An arginine, followed in its loop by an aspartate and a phenylalanine, marks this site on a predicted Fe-Mo cluster-binding protein of the NifX family from Negativicutes. The sequence used may be just one domain of that protein. All structures and binding outcomes here come from a model, and none is a measurement.

Target: MSYKVAISSTDGKVVNQHFGHTEKFLIVQVDEKKEYRFLEDRSIESPCNAGGHDEWALEKAVLAVSDCRYVLCAQIGGGAGRVLEIHGIQAITIRDFIENAMKKIIAYDAKQNKLKVKAEPVL

Starting binder: QTEKEKKLEQDTINFLKDLETFLIVLSYYIKTKKGIKVEHSMDDESFSKVAKDFERKKKEFLKKLKAQ

Co-folded model of the target and the binder:
């Protein structure tokens, strides 16, 4: 089962950006063998300089990552986290090199699939 | 005033985490420049982007302190 991960990074090496301040997401795909590869950079329109435009910046950012299972960022506001969750996207707060962060996310995702399988038979 | 204090505390924690991240990246950059083999090489371009981003975060945090 393959899935995509969006990463908030300035340099393509470190997860270091706040979700709402990200102008470009690095998109990687994790395959069924639990290996990942870079797919693309996704640019979004910069939010206005004023913080009063967080709503529009949030909508554009969520749309840009709407096909991703996870979003990795250094920081995210609670409101943005809830909007992502409603769209079936899990925000993961992590400050690390992308290589290390991806190892952690792959392990986390594998564990979540095992928990879901154990819980399902009751329904 | 509790709400102002909670926000400043959270802003400070976030800034300290950003500072920690910057120091780690700086360490890898220095090792890269010295020719020491490291797991995560940091060339001049990559470090410049991280440094510029951290400078922005520092300025933003200092503004928040003055607004208190």
């Amino acid at each position: 089962m393959s899935y995509k991960v969006a990463i908030s990074s300035t340099d393509g090496k470190v997860v270091n950006q706040h979700f709402g301040h990200t102008e470009k997401f690095l998109i990687v795909q994790v395959d069924e063998k639990k290996e990942y590869r870079f797919l693309e950079d996704r640019s979004i329109e910069s939010p206005c300089n004023a913080g009063g435009h967080d709503e529009w910046a949030l909508e554009k950012a969520v749309l840009a990552v709407s096909d991703c299972r996870y979003v990795l960022c250094a920081q995210i506001g609670g409101g943005a986290g809830r909007v992502l969750e409603i769209h079936g996207i899990q925000a993961i707060t992590i400050r690390d090199f992308i290589e290390n962060a991806m190892k952690k996310i792959i392990a986390y995702d594998a564990k979540q699939n095992k928990l879901k399988v154990k819980a399902e038979p009751v329904l | 005033q509790t709400e102002k204090e909670k926000k400043l505390e959270q802003d400070t924690i976030n800034f300290l985490k950003d500072l920690e991240t910057f120091l780690i990246v700086l360490s890898y950059y220095i090792k890269t420049k010295k020719g020491i083999k490291v797991e995560h090489s940091m060339d001049d371009e990559s470090f410049s982007k991280v440094a510029k981003d951290f400078e922005r975060k520092k300025k933003e945090f200092l503004k928040k302190l003055k607004a208190q």

The binder is a 68-residue minibinder with two helices joined by a loop. Its first helix meets the target's Arg95, with which binder Asp18 forms a salt bridge, as well as target Val14, Gln75 and Phe97. Its loop reaches target Lys13, Phe97 and Glu99, and its second helix lies along target Thr10, Asp11, Asn16 and Gln17. Each trial mutates the reference, meaning the best binder so far.

Trial 1 makes two loop mutations, p.His40Tyr and p.Asp43Glu. Binder His40 rests against target Phe97 and Glu99, while Asp43 only grazes target Lys13. The variant is predicted to bind worse. The binder shifts, putting Tyr40 against target Gly20, Trp56, Ala57 and Leu58, and Glu43 finds no steady partner. The larger ring may fit the original spot poorly, though either mutation could be responsible.

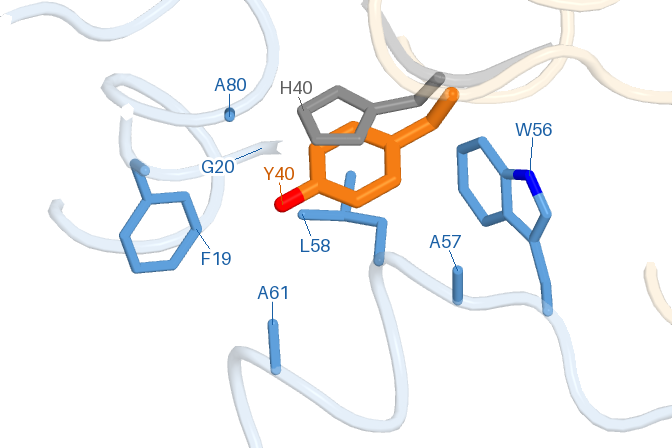
Binder p.His40Tyr near target Gly20, Trp56, Ala57 and Leu58, with the old side chain gray, the new one orange and the target's residues blue. Throughout, dashed lines are the polar contacts of just the one model drawn; the text follows the consensus of the predictions, so the two can differ.

Trial 2 combines p.Tyr28Gln, p.His40Tyr, p.Asp53His and p.Ala67Ser. Binder Tyr28 and His40 both lean on target Phe97, Asp53 touches target Thr10 and hydrogen-bonds to target Gln17, and Ala67 has no regular contact. The set is strongly disfavored by the calculation, which yields no reliable placement. Losing an aromatic neighbor of Phe97 and an acid near Gln17 could both contribute.

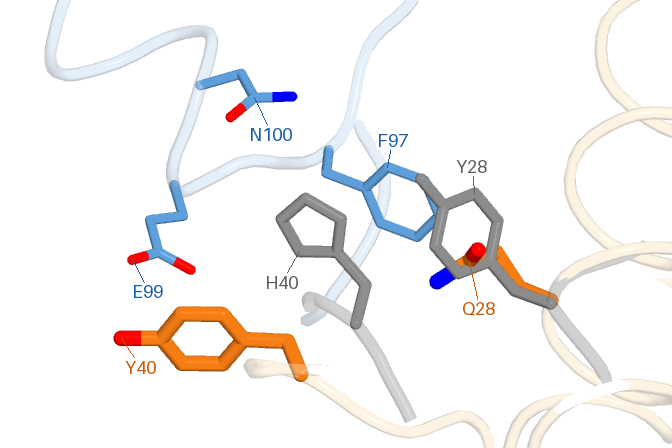
Binder p.His40Tyr and p.Tyr28Gln, shown with target Phe97, Glu99 and Asn100.

Trial 3 tests p.Asp53Ser alone, shortening the second-helix residue that meets target Thr10 and Gln17. It is predicted to destabilize the complex greatly, and no dependable pose remains. Serine probably lacks the reach or charge to replace the carboxylate at this polar patch.

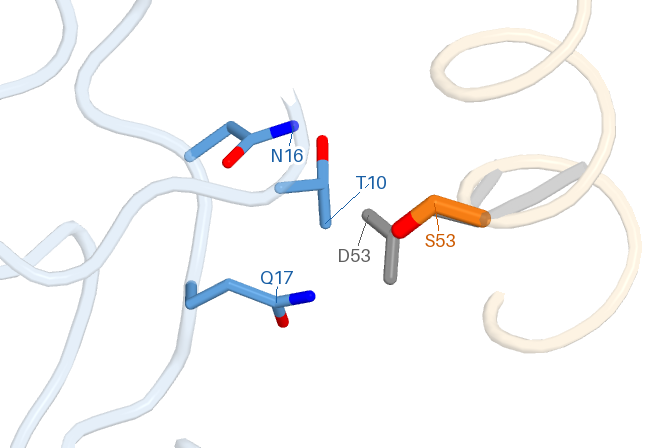
Binder p.Asp53Ser with target Thr10, Asn16 and Gln17.

Trial 4 brings p.Asn14Thr, p.Lys17Ile, p.His40Val and p.Ser46Lys. Binder Asn14 touches target Gln75, Lys17 lies against the like-charged target Arg95, His40 sits on target Phe97 and Glu99, and Ser46 meets target Asp11. The result is expected to be a much weaker binder. Its position is uncertain, and with changes all across the interface the cause cannot be singled out.

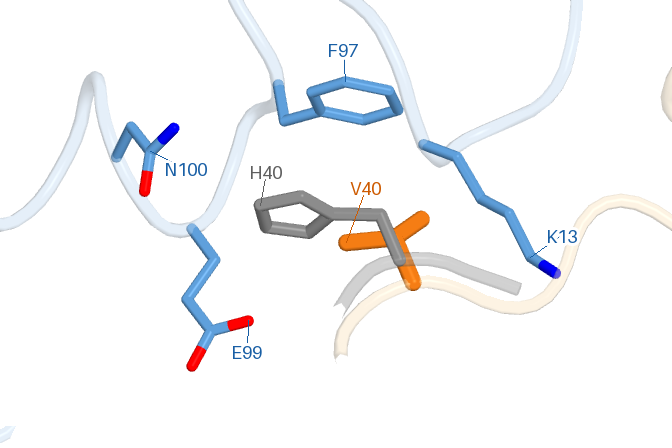
Binder p.His40Val, shown with target Phe97, Glu99 and Asn100.

Trial 5 pairs p.Lys17Leu, which removes the positive charge beside target Arg95, with p.Asp53Asn, which neutralizes the partner of target Gln17. The pair is predicted to bind far worse, with no trustworthy arrangement. Given trial 3, the lost acid is the likelier cause, although this trial cannot separate the mutations.

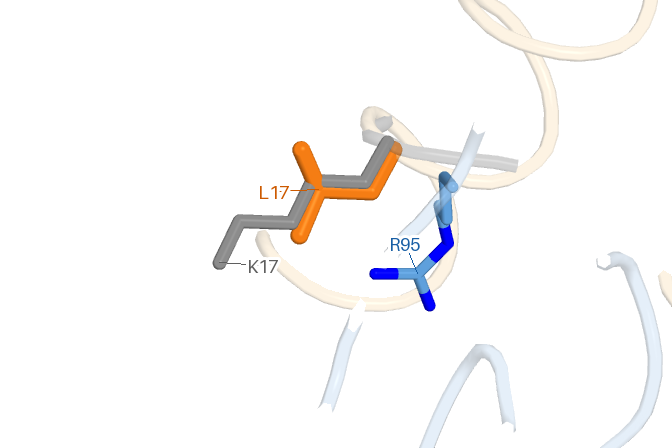
Binder p.Lys17Leu and target Arg95.

Trial 6 applies p.Lys17Leu, p.Ile24Arg, p.Ser41Pro and p.Lys57His. Binder Lys17 abuts target Arg95, Ile24 brushes target Phe97, Ser41 makes a backbone hydrogen bond with target Lys13, and Lys57 bonds to the backbone of target Asn16. The variant is favored by the calculation and becomes the reference, with all four mutations carried forward.

Binder Leu17 lies on target Arg95 without the charge repulsion, and Arg24 bonds to the Arg95 backbone and forms a salt bridge with target Asp96. Binder Pro41 keeps the backbone bond, while His57 packs against and hydrogen-bonds to target His18. Elsewhere, binder Asp18 gains a bond to target His18, Lys49 gains a backbone bond with target Thr10, and Arg56 meets target His21, though Asp53 loses its bond to target Gln17. Better charge matching and the engagement of His18 are plausible reasons, but no single mutation can claim the gain.

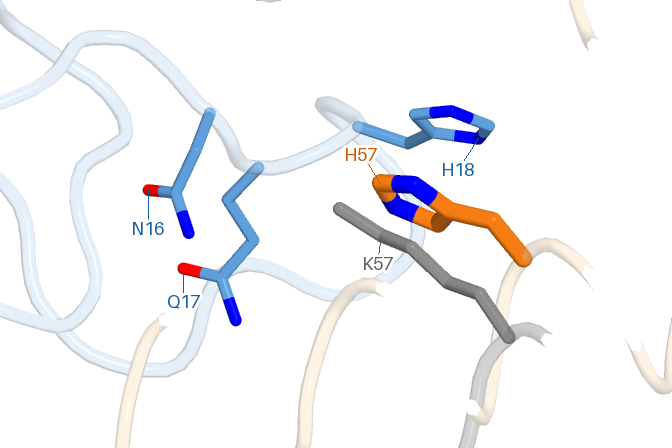
Binder p.Lys57His with target Asn16, Gln17 and His18.

Trial 7 introduces p.Leu17Pro and p.Glu39Leu, at a binder leucine resting on target Arg95 and a glutamate just within reach of target Asn100. These are predicted to destabilize the complex severely, and the model cannot settle on a pose. Proline lacks the backbone hydrogen that a helix needs, so distortion of the first helix is a reasonable suspicion.

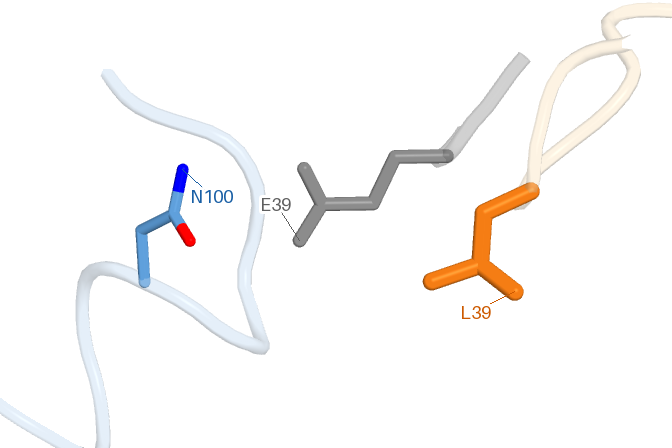
Binder p.Glu39Leu and target Asn100.

Trial 8 lengthens two binder residues with p.Ser46Arg and p.Asp53Glu. The serine touches target Asp11 and the aspartate touches target Thr10. This variant is expected to be a far weaker binder and has no reliable placement. Arginine would complement Asp11 in charge, but it may be too bulky for the space serine occupies.

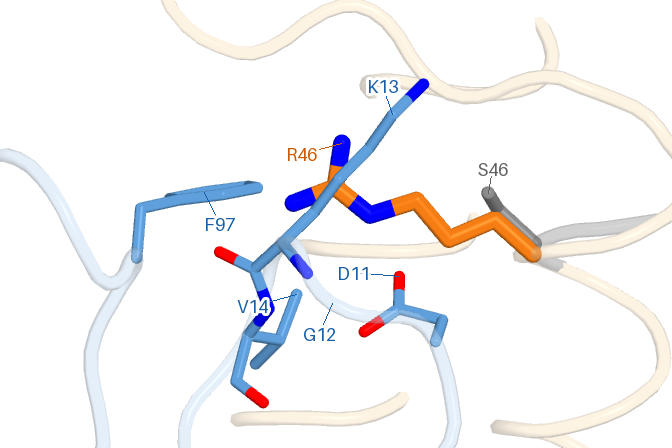
Binder p.Ser46Arg, shown with target Asp11, Lys13 and Val14.

Trial 9 makes p.Leu17Tyr and p.Asp18Glu. Binder Leu17 packs against target Arg95, and Asp18 links that arginine to target His18 through a salt bridge and a hydrogen bond. The calculation strongly disfavors the pair and leaves the pose in doubt. The longer acid might misalign those links, or the tyrosine might crowd the arginine.

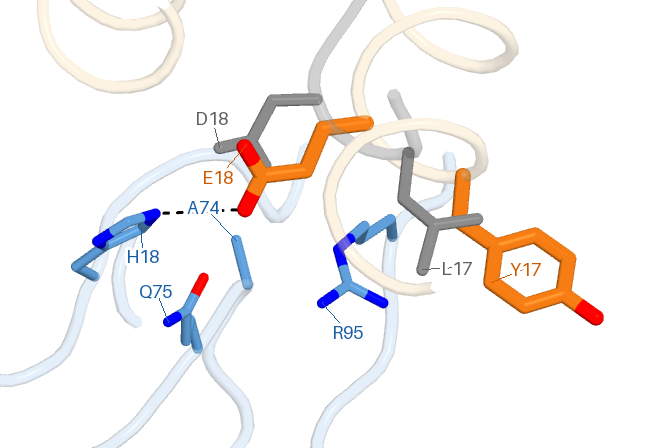
Binder p.Asp18Glu and p.Leu17Tyr with target His18, Gln75 and Arg95.

Trial 10 combines p.Leu17Tyr with p.His40Tyr, replacing the binder's contacts with target Arg95 and with target Phe97 and Glu99, respectively. It is predicted to bind much worse, again without a dependable pose. Tyrosine may be too large at either position, but neither substitution is tested alone.

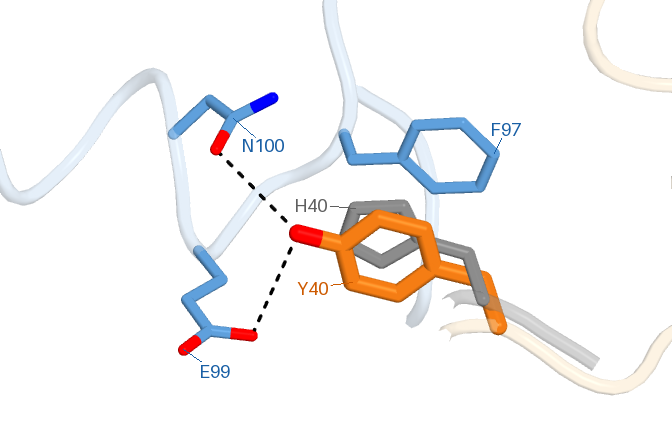
Binder p.His40Tyr with target Phe97, Glu99 and Asn100.

Trial 11 swaps acid lengths through p.Glu39Asp and p.Asp53Glu. Binder Glu39 skims target Asn100, and Asp53 touches target Thr10. The variant is expected to be a stronger binder and takes over as the reference. Binder Asp39 only brushes target Glu99, whereas Glu53 packs against both target Thr10 and Gln17. Extra reach with the charge preserved may explain the gain, although the mutations arrive together. The result also points to Arg46 as the likelier problem in trial 8.

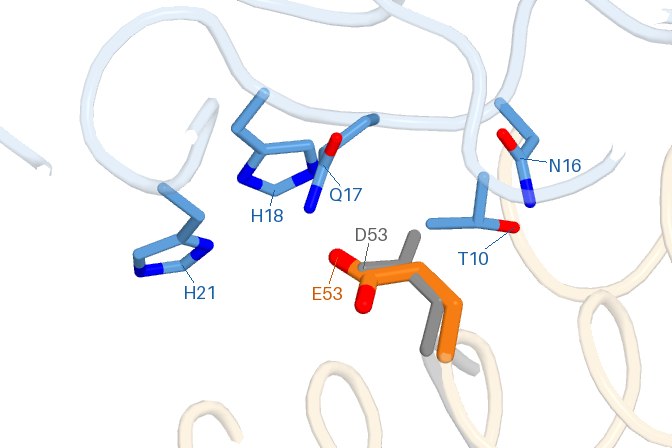
Binder p.Asp53Glu with target Thr10, Asn16 and Gln17.

Trial 12 makes the single mutation p.Thr21Leu, at a first-helix threonine that touches target Arg95. It is predicted to stabilize the complex and is carried into the reference. Binder Leu21 spans target Val14, Asn16, Arg95 and Asp96, probably filling space between the two target loops that threonine leaves open. Leucine also suits a helix better. In the binder's loop, Asp43 gains a salt bridge to target Lys13 as Pro41 loses its backbone bond there.

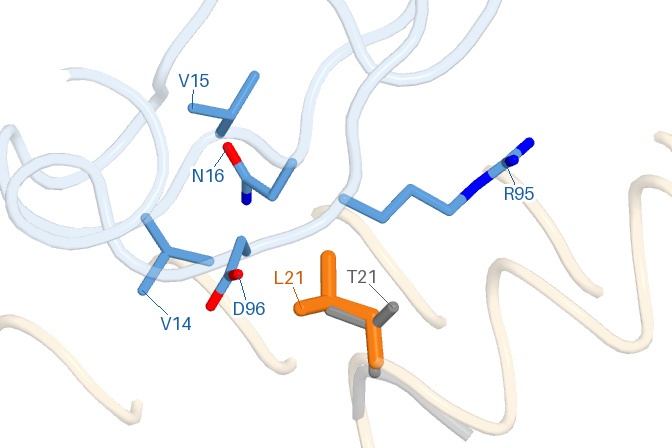
Binder p.Thr21Leu with target Val14, Asn16, Arg95 and Asp96.

Trial 13 groups p.Leu17Met, p.Asp43Glu, p.Ser46Asp and p.Glu53Trp. The original binder residues meet, in order, target Arg95, Lys13, Asp11, and the Thr10 and Gln17 patch. The group is heavily disfavored by the calculation, and no convincing complex emerges. Placing an acid beside target Asp11 and trading the binder's Glu53 for a bulky ring are both plausible liabilities.

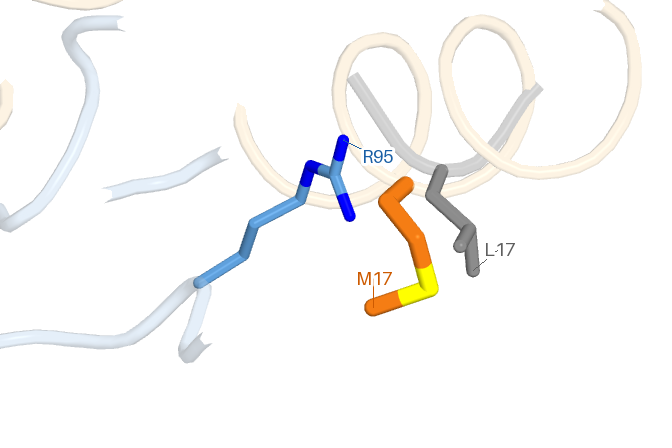
Binder p.Leu17Met and target Arg95.

Trial 14 tries p.Ser46Asn and p.Glu60Phe. Binder Ser46 sits against target Asp11, while Glu60 touches and hydrogen-bonds to target His21. The variant is predicted to bind far worse and cannot be placed with confidence. Phenylalanine cannot keep that bond, but position 46 is also suspect, since every variant that enlarges its serine fares badly.

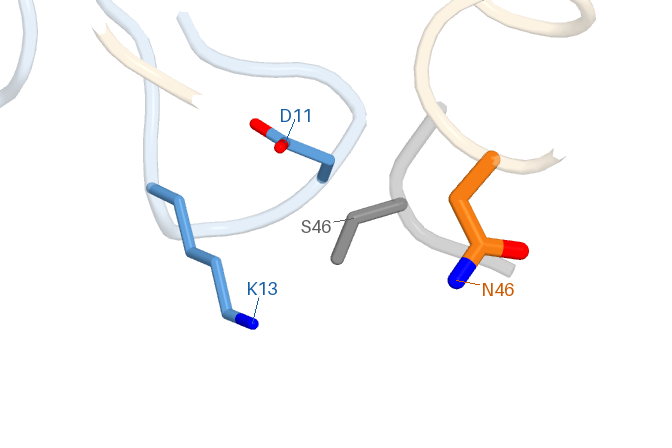
Binder p.Ser46Asn with target Asp11 and Lys13.

Trial 15 isolates p.Arg24Leu, removing the binder arginine that pairs with target Asp96 and bonds to the backbone of target Arg95. Predicted binding is about the same, so the reference keeps arginine. Binder Leu24 packs against target Phe97 instead. Binder Pro41 regains its backbone bond with target Lys13, and His40 loses a hydrogen bond it makes to target Asn100 in the reference. Nonpolar packing apparently can stand in for the salt bridge.

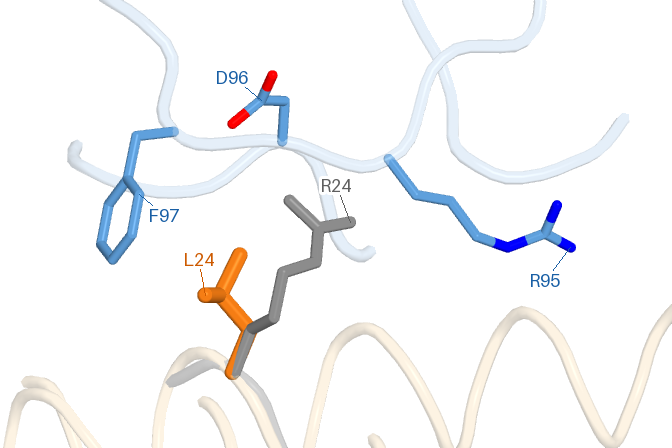
Binder p.Arg24Leu with target Arg95, Asp96 and Phe97.

Trial 16 installs two amides, p.His40Asn and p.Glu60Gln. Binder His40 lies on target Phe97 and Glu99 and bonds to target Asn100, and Glu60 bonds to target His21. A large destabilization of the complex is predicted, with the pose unresolved. Both amides can still form hydrogen bonds, so the missing ring at position 40 or the missing charge at 60 may be what matters.

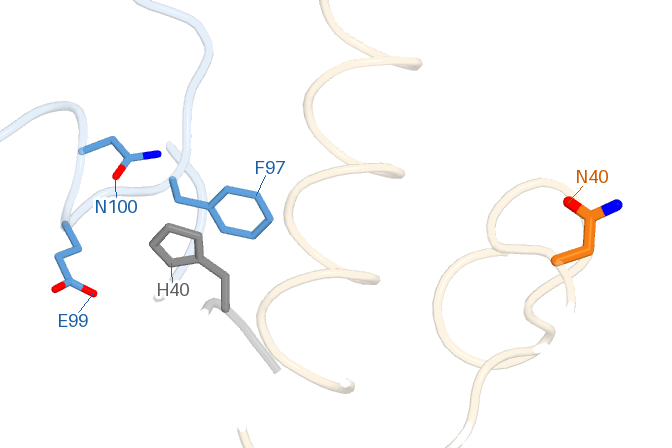
Binder p.His40Asn with target Phe97, Glu99 and Asn100.

Trial 17 makes p.Met42Phe and p.His57Met. Binder Met42 touches target Phe97, and His57 packs against and bonds to target His18. This is expected to be a weaker binder. Binder Phe42 contacts target Lys13 as well as Phe97, but Met57 merely grazes target Asn16, Gln17 and His18. Binder Leu21 and Val25 part from target Val14, and His40 loses its bond to target Asn100, although Pro41 recovers its backbone bond. The new ring may wedge the surfaces apart while methionine gives up the histidine pairing.

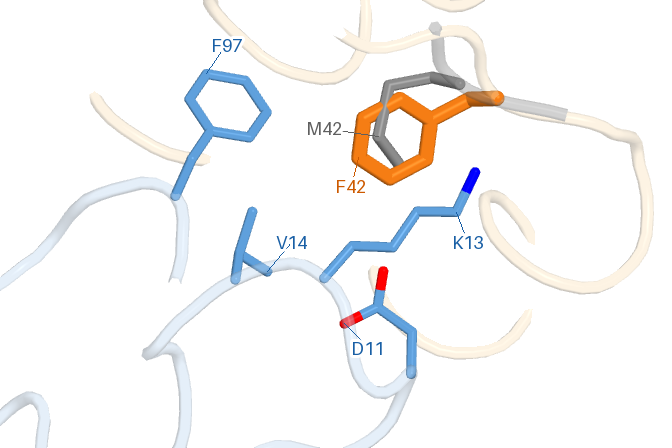
Binder p.Met42Phe with target Lys13, Val14 and Phe97.

Trial 18 combines p.Leu21Trp, p.Val25Thr, p.Lys49Ile and p.Arg56Asp. Binder Leu21 sits between the target's Val14 and Arg95 loops, Val25 touches target Val14, Lys49 meets target Thr10 and Asp11, and Arg56 bonds to target His21. The combination is predicted to bind much worse.

Binder Trp21 reaches target Phe97 but leaves Asn16, and Thr25 has no steady contact. Binder Ile49 lies on target Thr10 and Asn16 without the former backbone bond, and Asp56 hardly reaches target His21. Binder Asn14 trades target Gln75 for a bond to Arg95, Leu17 leaves that arginine, Asp18 loses its bond to target His18, and Asp43 approaches the like-charged target Asp11. An oversized tryptophan could drive this rearrangement, though any of the four mutations may contribute.

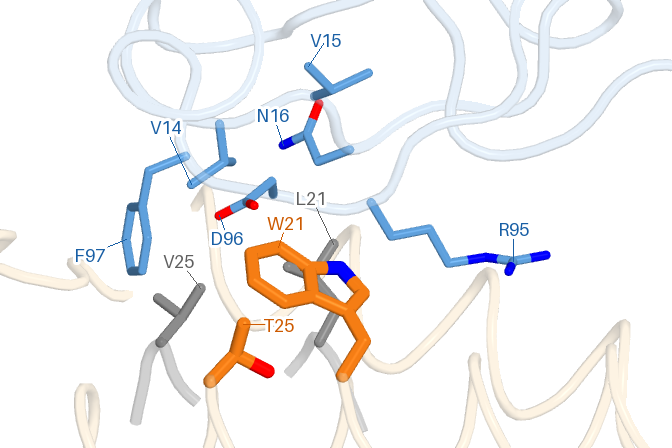
Binder p.Leu21Trp and p.Val25Thr with target Val14, Asn16, Arg95 and Phe97.

Trial 19 shortens the binder glutamate that bonds to target His21, through p.Glu60Asp. The calculation rates it about level with the reference, which stays unchanged. Binder Asp60 only brushes the histidine, suggesting that this hydrogen bond adds little, at least while the negative charge remains.

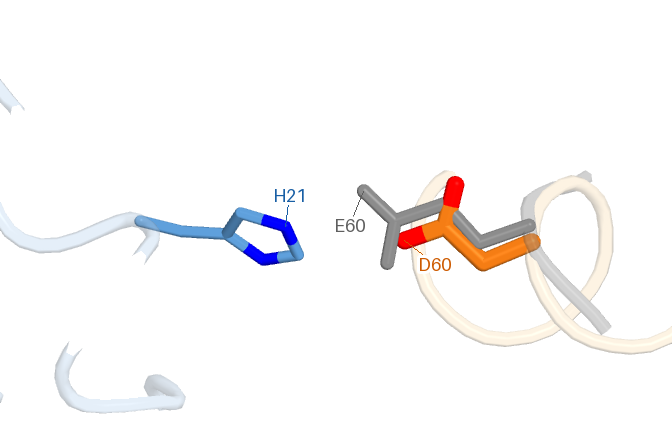
Binder p.Glu60Asp and target His21.

The best design is therefore the one from trial 12, carrying p.Lys17Leu, p.Thr21Leu, p.Ile24Arg, p.Glu39Asp, p.Ser41Pro, p.Asp53Glu and p.Lys57His. It is predicted to bind far better than the start, with a confidently modelled interface.

Final binder: QTEKEKKLEQDTINFLLDLELFLRVLSYYIKTKKGIKVDHPMDDESFSKVAKEFERHKKEFLKKLKAQ

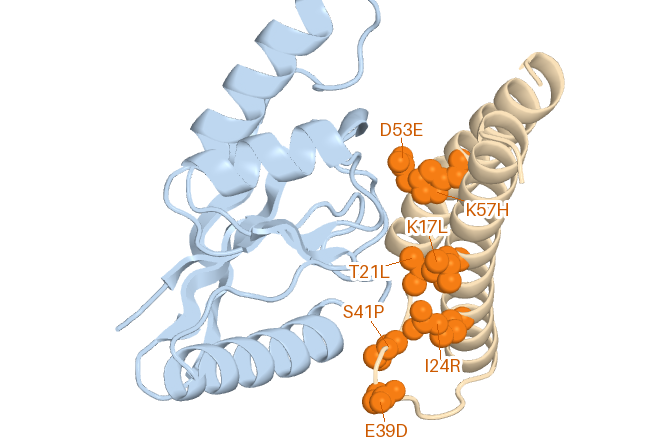
The whole final complex, with the target pale blue, the binder pale orange and the side chains that differ from the start as orange spheres.

The predictions favor medium-sized nonpolar side chains on the binder's first helix: Leu21 between target Val14 and Arg95, the best-isolated gain, with Leu17 against Arg95 and Val25 against Val14. Beside them, binder Asp18 links target Arg95 and His18, while position 24 accepts either arginine for target Asp96 or leucine for target Phe97. The favored designs surround Phe97 with binder Tyr28, His40 and Met42.

On the second helix, the predictions favor a small residue at 46 beside target Asp11, an acid at 53 near target Thr10 and Gln17, and histidine at 57 against target His18. Binder Arg56 and either acid at 60 face target His21. The clearest thing to avoid is serine in place of the acid at 53. On the less direct evidence of combined mutations, the predictions also argue against other nonacidic residues there, replacing His40, enlarging Ser46, proline at 17, and large aromatic rings at 17, 21 or 42.